# Reshaping a nanobody interface with a DUF1257 protein

The target was a DUF1257 domain-containing protein from Anaerolineaceae: MSHFSRIQTELMEKEYLLLALKDLGIEYQEGELTIQGFAGTTMPVEIRIPLKFSFDIGFRKGNNGYELVADWYGVRGLNRYQFLKKLKQRYAYHVTRAKLEKQGFALVEEEVKETGQIRLLLRRMQ

The starting binder was a nanobody of 118 residues: EVQLQESGGGLVQAGGSLRLSCAASGSSISGGLVGWYRQAPGKQREVVAVIFGFDNTLYVDSVKGRFTISRDNAKNTVYLQMNSLKPEDTAVYYCNVDYFNLGGPEEWGKGTLVTVSS

Backbone model:
């Protein structure tokens, strides 16, 4: 498809990808779905994000994690750089917590700074 | 594939400071879960500090207010500033990068020894 492009995200785990989307307040659909592009072209996706007055975007699993796919010529109201930045931040949050909680640490404190940066404090469980 | 090299360890008196550096080569650390773990003799390795996403940070509570993690993406390097050091901080400190978390590759440095004398 000449207008579709695929952006490698290196996000490997569907579970944390979906948690990240949920944190951002983004509605999505799962399944054997398609998204549409210019001239009625289609692309298969596992996750479809409907956008108002715009072509939809989606995710599909590739060799190196999920790929963000769309016919970007027709996507409106979404900055893909800012979207991916926020998505990766929330993905990393959930992954980091899961990893360290598995190692026996519990979240004690979460601070959101004025810059939007998050600081977490963990304690070894007793 | 990323390779990690720690530096900055050594012997320091209690109350002193050290700055650890971890230089990475091969792949950029900006997209990873990057941080420091430590292992004291006879104990399991434990997280000290992690920087992730767009400069979000995480610390174990025992280092709150004393240690600061930071990174310089242009130099592909992560730092741990350690102030007000205590004998209990004596350990081998390891740099760690995890690009794909639970199912992906995880890379470790060889470690740098920090000894805090009373």
């Amino acid at each position: 498809m000449s207008h579709f492009s695929r952006i490698q995200t290196e996000l490997m785990e569907k579970e944390y990808l979906l948690l990240a989307l949920k944190d951002l307040g983004i509605e999505y659909q799962e399944g054997e779905l398609t998204i549409q592009g210019f001239a009625g072209t289609t692309m298969p996706v596992e996750i479809r994000i409907p956008l108002k007055f715009s072509f939809d975007i989606g995710f599909r699993k590739g060799n190196n994690g999920y790929e963000l796919v769309a016919d970007w010529y027709g996507v409106r109201g979404l900055n893909r750089y800012q979207f991916l930045k926020k998505l990766k931040q929330r993905y990393a949050y959930h992954v980091t917590r899961a990893k360290l909680e598995k190692q026996g640490f519990a979240l004690v404190e979460e601070e959101v700074k004025e810059t939007g940066q998050i600081r977490l404090l963990l304690r070894r469980m007793q | 594939e990323v390779q990690l090299q720690e530096s900055g360890g050594g012997l320091v008196q209690a109350g002193g400071s050290l700055r650890l550096s971890c230089a990475a080569s091969g792949s950029s650390i900006s997209g990873g879960l990057v941080g420091w773990y430590r292992q004291a003799p006879g104990k399991q390795r434990e997280v000290v500090a992690v920087i992730f996403g767009f400069d979000n940070t995480l610390y174990v509570d025992s280092v709150k207010g004393r240690f600061t993690i930071s990174r310089d993406n242009a130099k592909n390097t992560v730092y741990l500033q350690m102030n007000s050091l205590k004998p209990e901080d004596t350990a081998v400190y390891y740099c760690n990068v995890d690009y794909f978390n639970l199912g992906g590759p995880e890379e470790w440095g060889k470690g740098t020894l920090v000894t805090v004398s009373s």

The site combined a target helix, including Lys85 through Gln103, with a strand that included Ile118 through Arg123. Binder residues Thr57, Tyr59 and Asp61 paired with that strand through backbone hydrogen bonds. Side chains from the binder's CDR2 loop and framework lay against the helix, while acidic residues in CDR3 met target Lys99.

All structures were computed, and every effect described rests on a model's assessment of the interface, not on measurement. Numbering is sequential along each chain and follows no antibody scheme. Residues belong to the binder unless assigned to the target.

## CDR2 between helix and strand

The first candidate changed Leu58 to Ala and Phe100 to Asn. Leu58, in CDR2, had rested against target Leu100, Leu120 and Leu122, whereas Phe100, in CDR3, only grazed target Met12. Versus the starting design, the pair was predicted to bind better, and it became the current lead. Ala58 still reached target Leu120 and Leu122, and Asn100 remained peripheral. A smaller side chain may have eased crowding beside the paired strands, although neither change was tested alone.

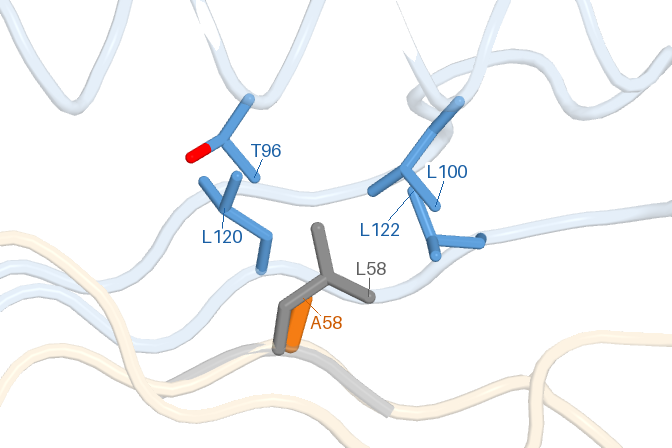
Leu58 to Ala, with the old side chain gray, the new one orange, and target Thr96, Leu100, Leu120 and Leu122 blue. Throughout, dashed lines are the polar contacts of just the one model drawn; a bond that most other predictions lack is treated as absent in the text.

Next came Val50 to Tyr and Gly53 to Ala, both in CDR2. Val50 had lightly touched target Thr96, and Gly53 had brushed target Gln89 and Ala92. The predicted consequence for complex formation was a large loss, so the lead stood. Tyr50 pressed against target Leu100, while framework residues Tyr37 and Glu46 lost their packing on target Gln103 and Phe105, respectively. The bulky ring may have wedged those surfaces apart.

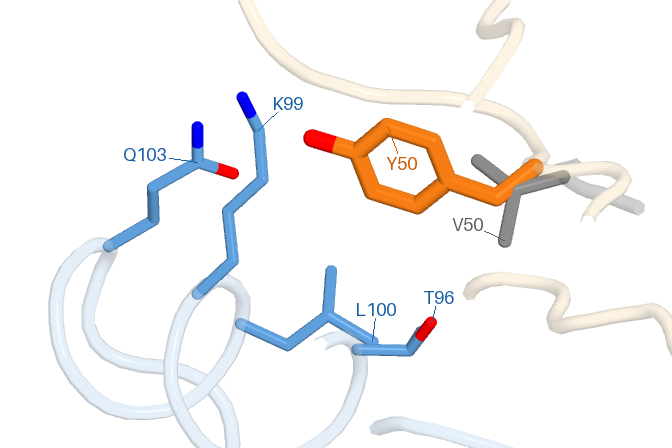
Val50 to Tyr beside target Thr96, Lys99, Leu100 and Gln103.

Another CDR2 candidate combined Phe52 to Gln with Tyr59 to Phe. Phe52 had contacted target Tyr93, Thr96 and Leu120, and Tyr59 lay against target Arg119. For modelled binding, the combination was harmful, and it was dropped. Phe59 preserved the tyrosine's contacts, while Gln52 touched target Ala92 and hydrogen-bonded to target Thr96. That polar bond was perhaps poor compensation for losing an aromatic ring.

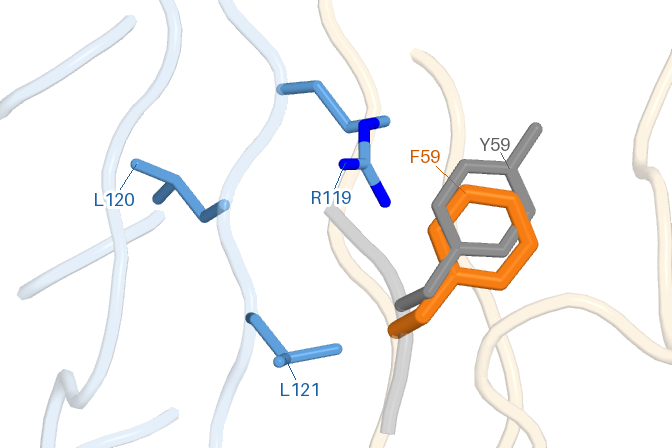
Tyr59 to Phe alongside target Arg119, Leu120 and Leu121.

Val34 to Met was then paired with Gly53 to Ala. Val34, in CDR1, had no persistent target contact, and Gly53 sat at the fringe of the helix. With these changes included, the binder was expected to track the current lead closely, and neither was kept. Met34 stayed out of contact and Ala53 merely grazed target Ala92. This tolerance of Ala53 made Tyr50 the likelier cause of the earlier large loss.

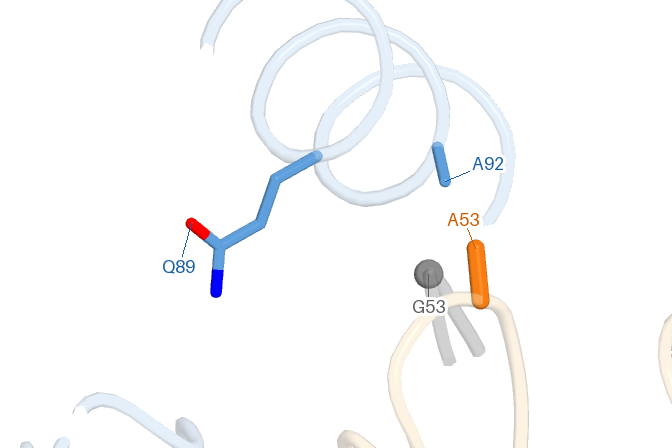
Gly53 to Ala near target Gln89 and Ala92.

The following candidate carried Tyr59 to Asn and, in CDR3, Leu102 to Ile. The old side chains had leaned on target Arg119 and Glu10, respectively. It was predicted to bind as well as the current lead, which remained in place. Ile102 kept the leucine's contact. Asn59 gave up the packing but retained the backbone bonds to target Leu120 and Leu122, suggesting that the main chain mattered more here than the ring.

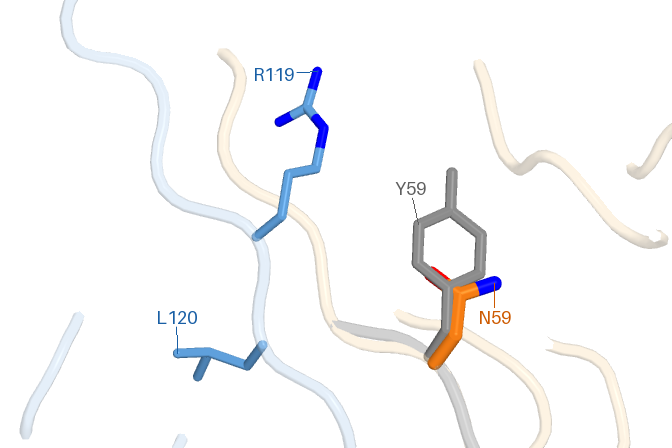
Tyr59 to Asn next to target Arg119 and Leu120.

Asn56 to Val was tried alone. This CDR2 asparagine had nestled against target Ile118 and hydrogen-bonded to its backbone. The computed effect on binding was a gain, and Val56 joined the lead. The valine met Ala92 and Tyr93 on the target helix, and its neighbours adjusted: Phe52 exchanged target Tyr93 for Val95, and the Phe54 backbone bonded to target Gln117. A compact hydrophobic group probably suited this nonpolar patch better than an amide.

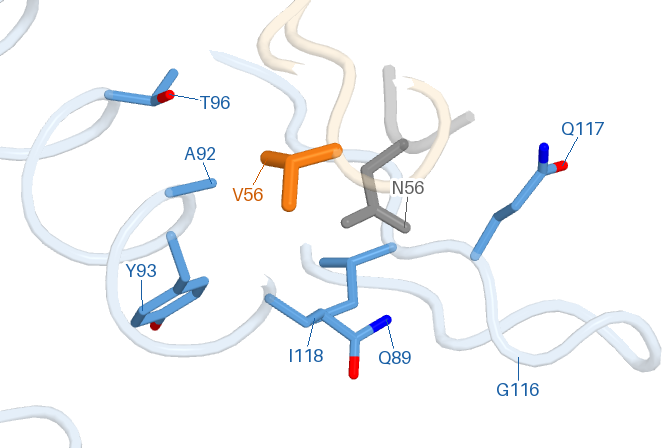
Asn56 to Val among target Gln89, Ala92, Tyr93, Gln117 and Ile118.

Val50 to Tyr returned, now with Phe52 to Leu. Val50 had skimmed target Thr96 and Leu100, while Phe52 covered target Ala92 and Val95. The pair was detrimental to predicted binding and was discarded. Leu52 kept the same partners, and Tyr50 contacted target Thr96, Lys99 and Leu100 and hydrogen-bonded to target Gln103. However, Tyr37 again lost its packing on that glutamine, and Asn96 lost its bond to target Lys99. The new contacts may have displaced more useful ones, though losing the Phe52 ring could also have contributed.

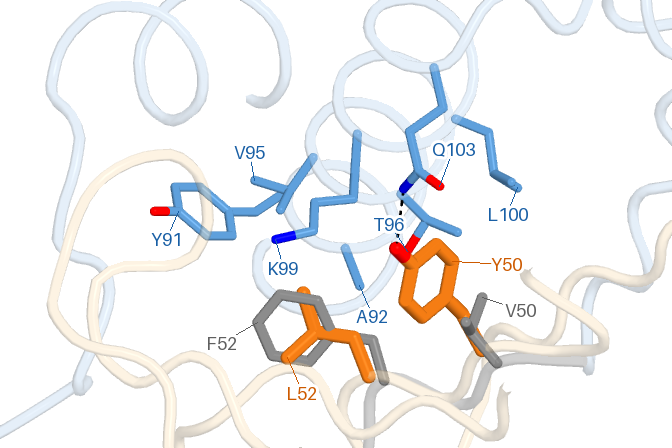
Val50 to Tyr and Phe52 to Leu facing target Ala92, Val95, Thr96, Lys99, Leu100 and Gln103.

## The loops around the rim

Phe54 to Gln altered a CDR2 residue that now engaged the target only through a backbone bond to its Gln117. With glutamine there, the binder was expected to match the current lead, and the change was not adopted. The bond survived, consistent with a side chain that contributed little in this arrangement.

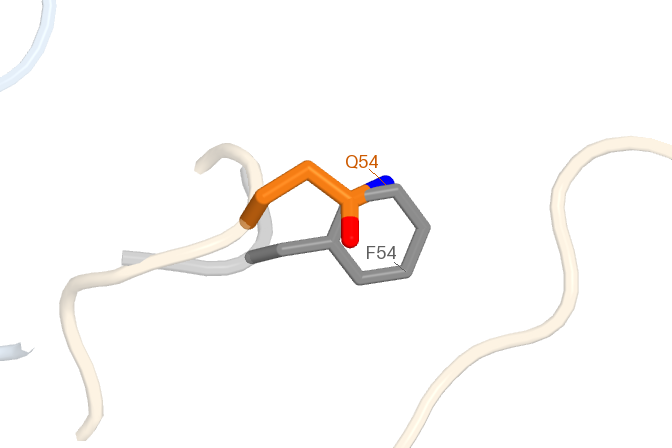
Phe54 to Gln, with no target residue near enough to be drawn.

Gly31 to Asn added a side chain at a CDR1 position with no lasting target contact. Versus the current lead, this candidate bound about equally well in the prediction and was set aside. Asn31 only just reached target Glu10, probably too loosely to matter.

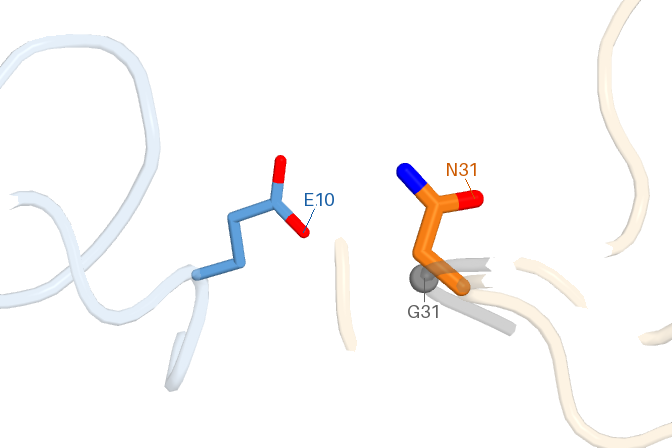
Gly31 to Asn near target Glu10.

Leu102 to Val shortened a CDR3 residue that, in this lead, had no stable hold on the target. The modelled consequence for binding was no real difference, so leucine stayed. Val102 made only glancing contact with target Tyr16 and presumably buried little surface.

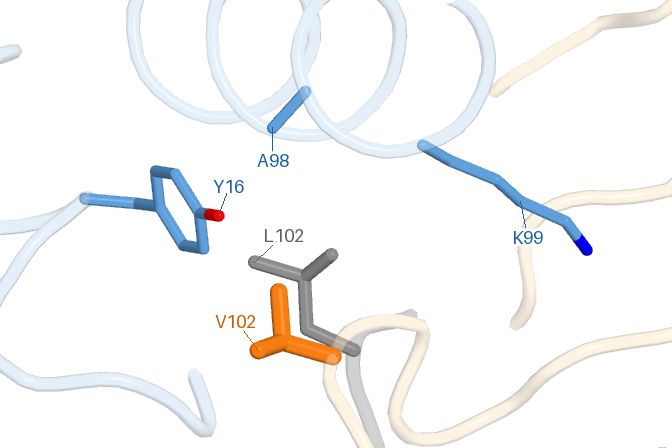
Leu102 to Val with target Tyr16, Ala98 and Lys99.

Leu102 to Arg placed a long, positive side chain at the same unengaged position. For predicted binding, it was inconsequential and was not retained. Arg102 did form a salt bridge with target Glu10 and lay against target Met12. Exposed charge pairs compete with water, which may explain why this one added so little.

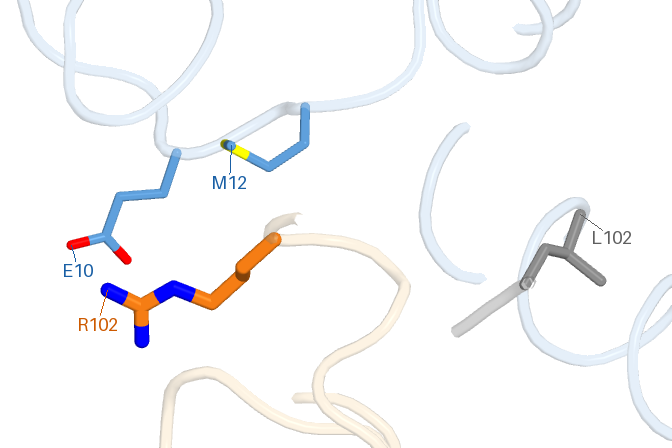
Leu102 to Arg by target Glu10 and Met12, with the old binder superimposed on the new pose.

## CDR2 along the helix face

Gly53 to Ile was combined with Phe54 to Gln. Gly53 had no regular target contact in the current lead, and Phe54 offered only its backbone bond to target Gln117. With both changes, the binder was expected to outbind the lead, and it took over that role. Ile53 settled against target Lys88 and Ala92, Gln54 lay along target Lys85, Lys88 and Gln89, and Asp55 hydrogen-bonded to target Gln117. Because Gln54 alone had been neutral, the gain pointed to Ile53, possibly in cooperation with it. Isoleucine could plausibly cover the alanine and the hydrocarbon stem of the lysine, which the shorter Ala53 had not done.

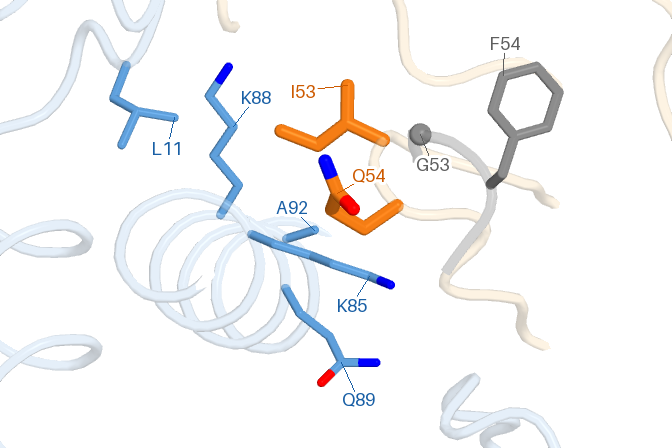
Gly53 to Ile and Phe54 to Gln beside target Lys85, Lys88, Gln89 and Ala92.

Val56 to Leu came with Gly103 to Ser. Val56 now touched target Ala92, while Gly103 in CDR3 had no consistent partner. The candidate was computed to bind about as well as the current lead and did not replace it. Leu56 spread over target Ala92, Tyr93, Thr96 and Ile118, and Ser103 hydrogen-bonded to target Glu13. The added contacts did not explain the unchanged result; valine may already have supplied most of the available benefit.

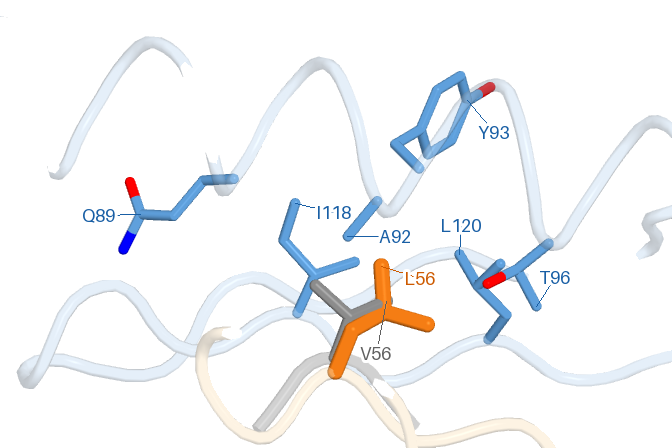
Val56 to Leu among target Ala92, Tyr93, Thr96 and Ile118.

## The paired strands and their neighbours

Tyr59 to Glu was tested with Glu106 to Ser. Tyr59 had rested on target Arg119, and Glu106 in CDR3 formed a salt bridge with target Lys99. The predicted effect on complex formation was negligible, and the lead was unchanged. Glu59 maintained the backbone pairing and touched target Leu121, while Ser106 fell out of contact. Both old side chains appeared dispensable, although opposing effects could have cancelled.

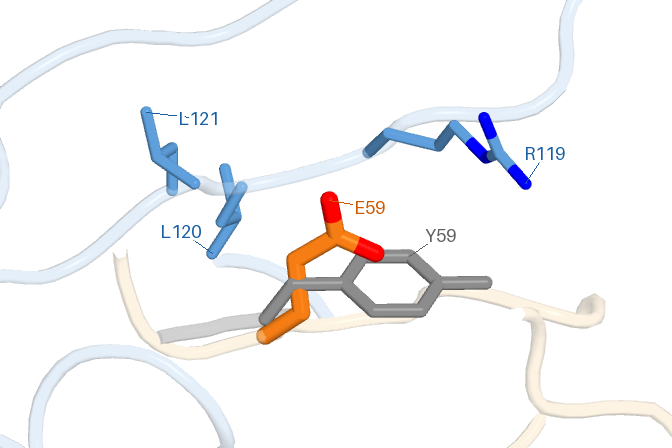
Tyr59 to Glu along target Arg119, Leu120 and Leu121.

Ala58 to Leu, a reversion, was accompanied by Leu102 to His. Ala58 had sat against target Leu120, and Leu102 brushed target Met12. For modelled binding, the pair was very harmful and was rejected. Leu58 contacted target Thr96, Leu100, Leu120 and Leu122, while His102 scarcely reached target Glu13. Given the first candidate and the tolerance of other residues at 102, crowding at 58 was the likelier explanation, despite the extra contacts.

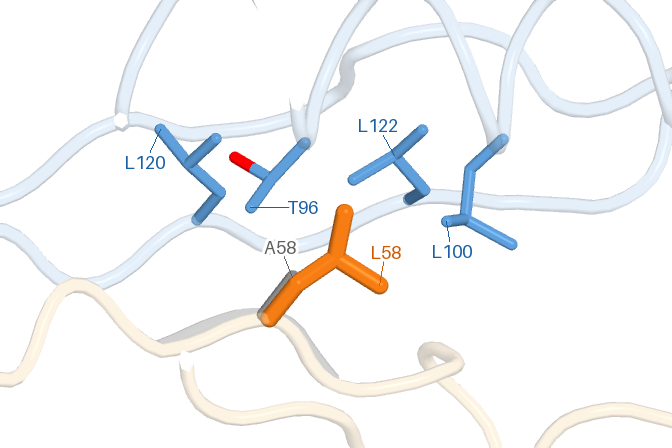
Ala58 to Leu amid target Thr96, Leu100, Leu120 and Leu122.

Phe52 to Ile was joined by Tyr59 to Ala. Phe52 had covered target Ala92 and Val95, and Tyr59 adjoined target Arg119. Carrying both changes, the binder was expected to fall far short of the current lead, which was kept. Ala59 preserved the backbone bonds but lost the arginine contact. Ile52 no longer reached target Val95, and Ile53, Gln54 and Asp55 each lost some contact. A branched residue at 52 may have unsettled the loop, though a cost from Ala59 could not be excluded.

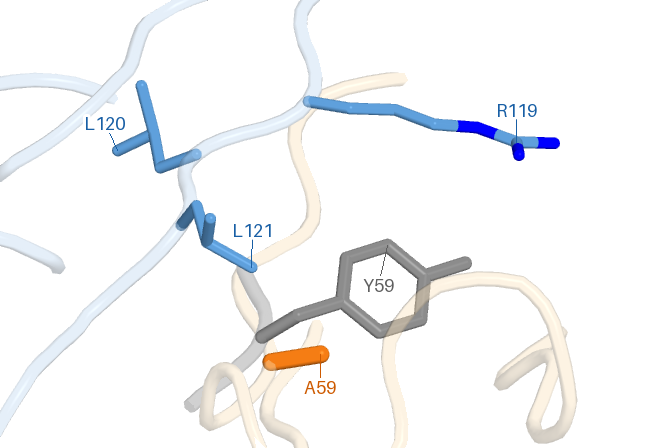
Tyr59 to Ala beside target Arg119, Leu120 and Leu121.

## The whole interface

The best design overall carried Gly53 to Ile, Phe54 to Gln, Asn56 to Val, Leu58 to Ala and Phe100 to Asn. It was predicted to bind far better than the starting nanobody, and its interface was modelled with confidence.

Its sequence was: EVQLQESGGGLVQAGGSLRLSCAASGSSISGGLVGWYRQAPGKQREVVAVIFIQDVTAYVDSVKGRFTISRDNAKNTVYLQMNSLKPEDTAVYYCNVDYNNLGGPEEWGKGTLVTVSS

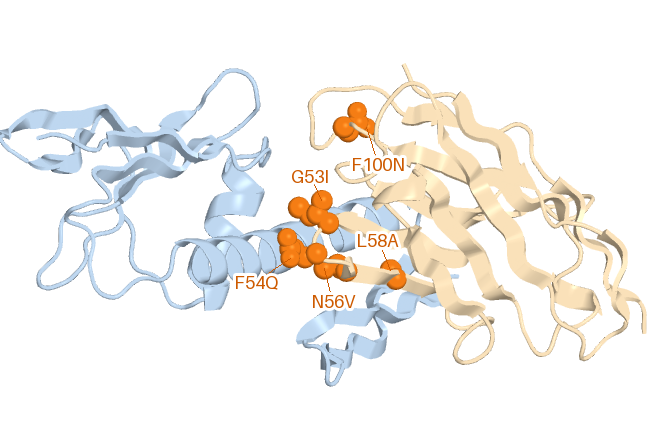
The final complex, with the target pale blue, the binder pale orange, and side chains that differ from the start as orange spheres.

Against this target, the predictions favored a binder that pairs with the strand through the backbone of residues 57, 59 and 61 while fitting CDR2 side chains to the helix. The preferred combination was an aromatic Phe52, a sizeable aliphatic Ile53 beside Gln54, a hydrophobic Val or Leu at 56, and a small Ala58. Only the gain from Val56 came from a lone change.

Around that core, Tyr37 bonded to target Gln103, and Val47 and Val60 covered target Phe105. Asp61, Lys64 and Asp98 paired with target Arg123, Glu109 and Lys99, respectively. These binder positions were never varied, so their importance was inferred from contacts alone.

The predictions disfavored candidates with Tyr at 50, Leu at 58 or a replacement for Phe52. Position 59 accepted Asn and Glu, and changes at the rim, such as at 31 and 102, offered no evident benefit. Overall, they favored side chains sized to the space along the helix and strand over those that simply added contacts.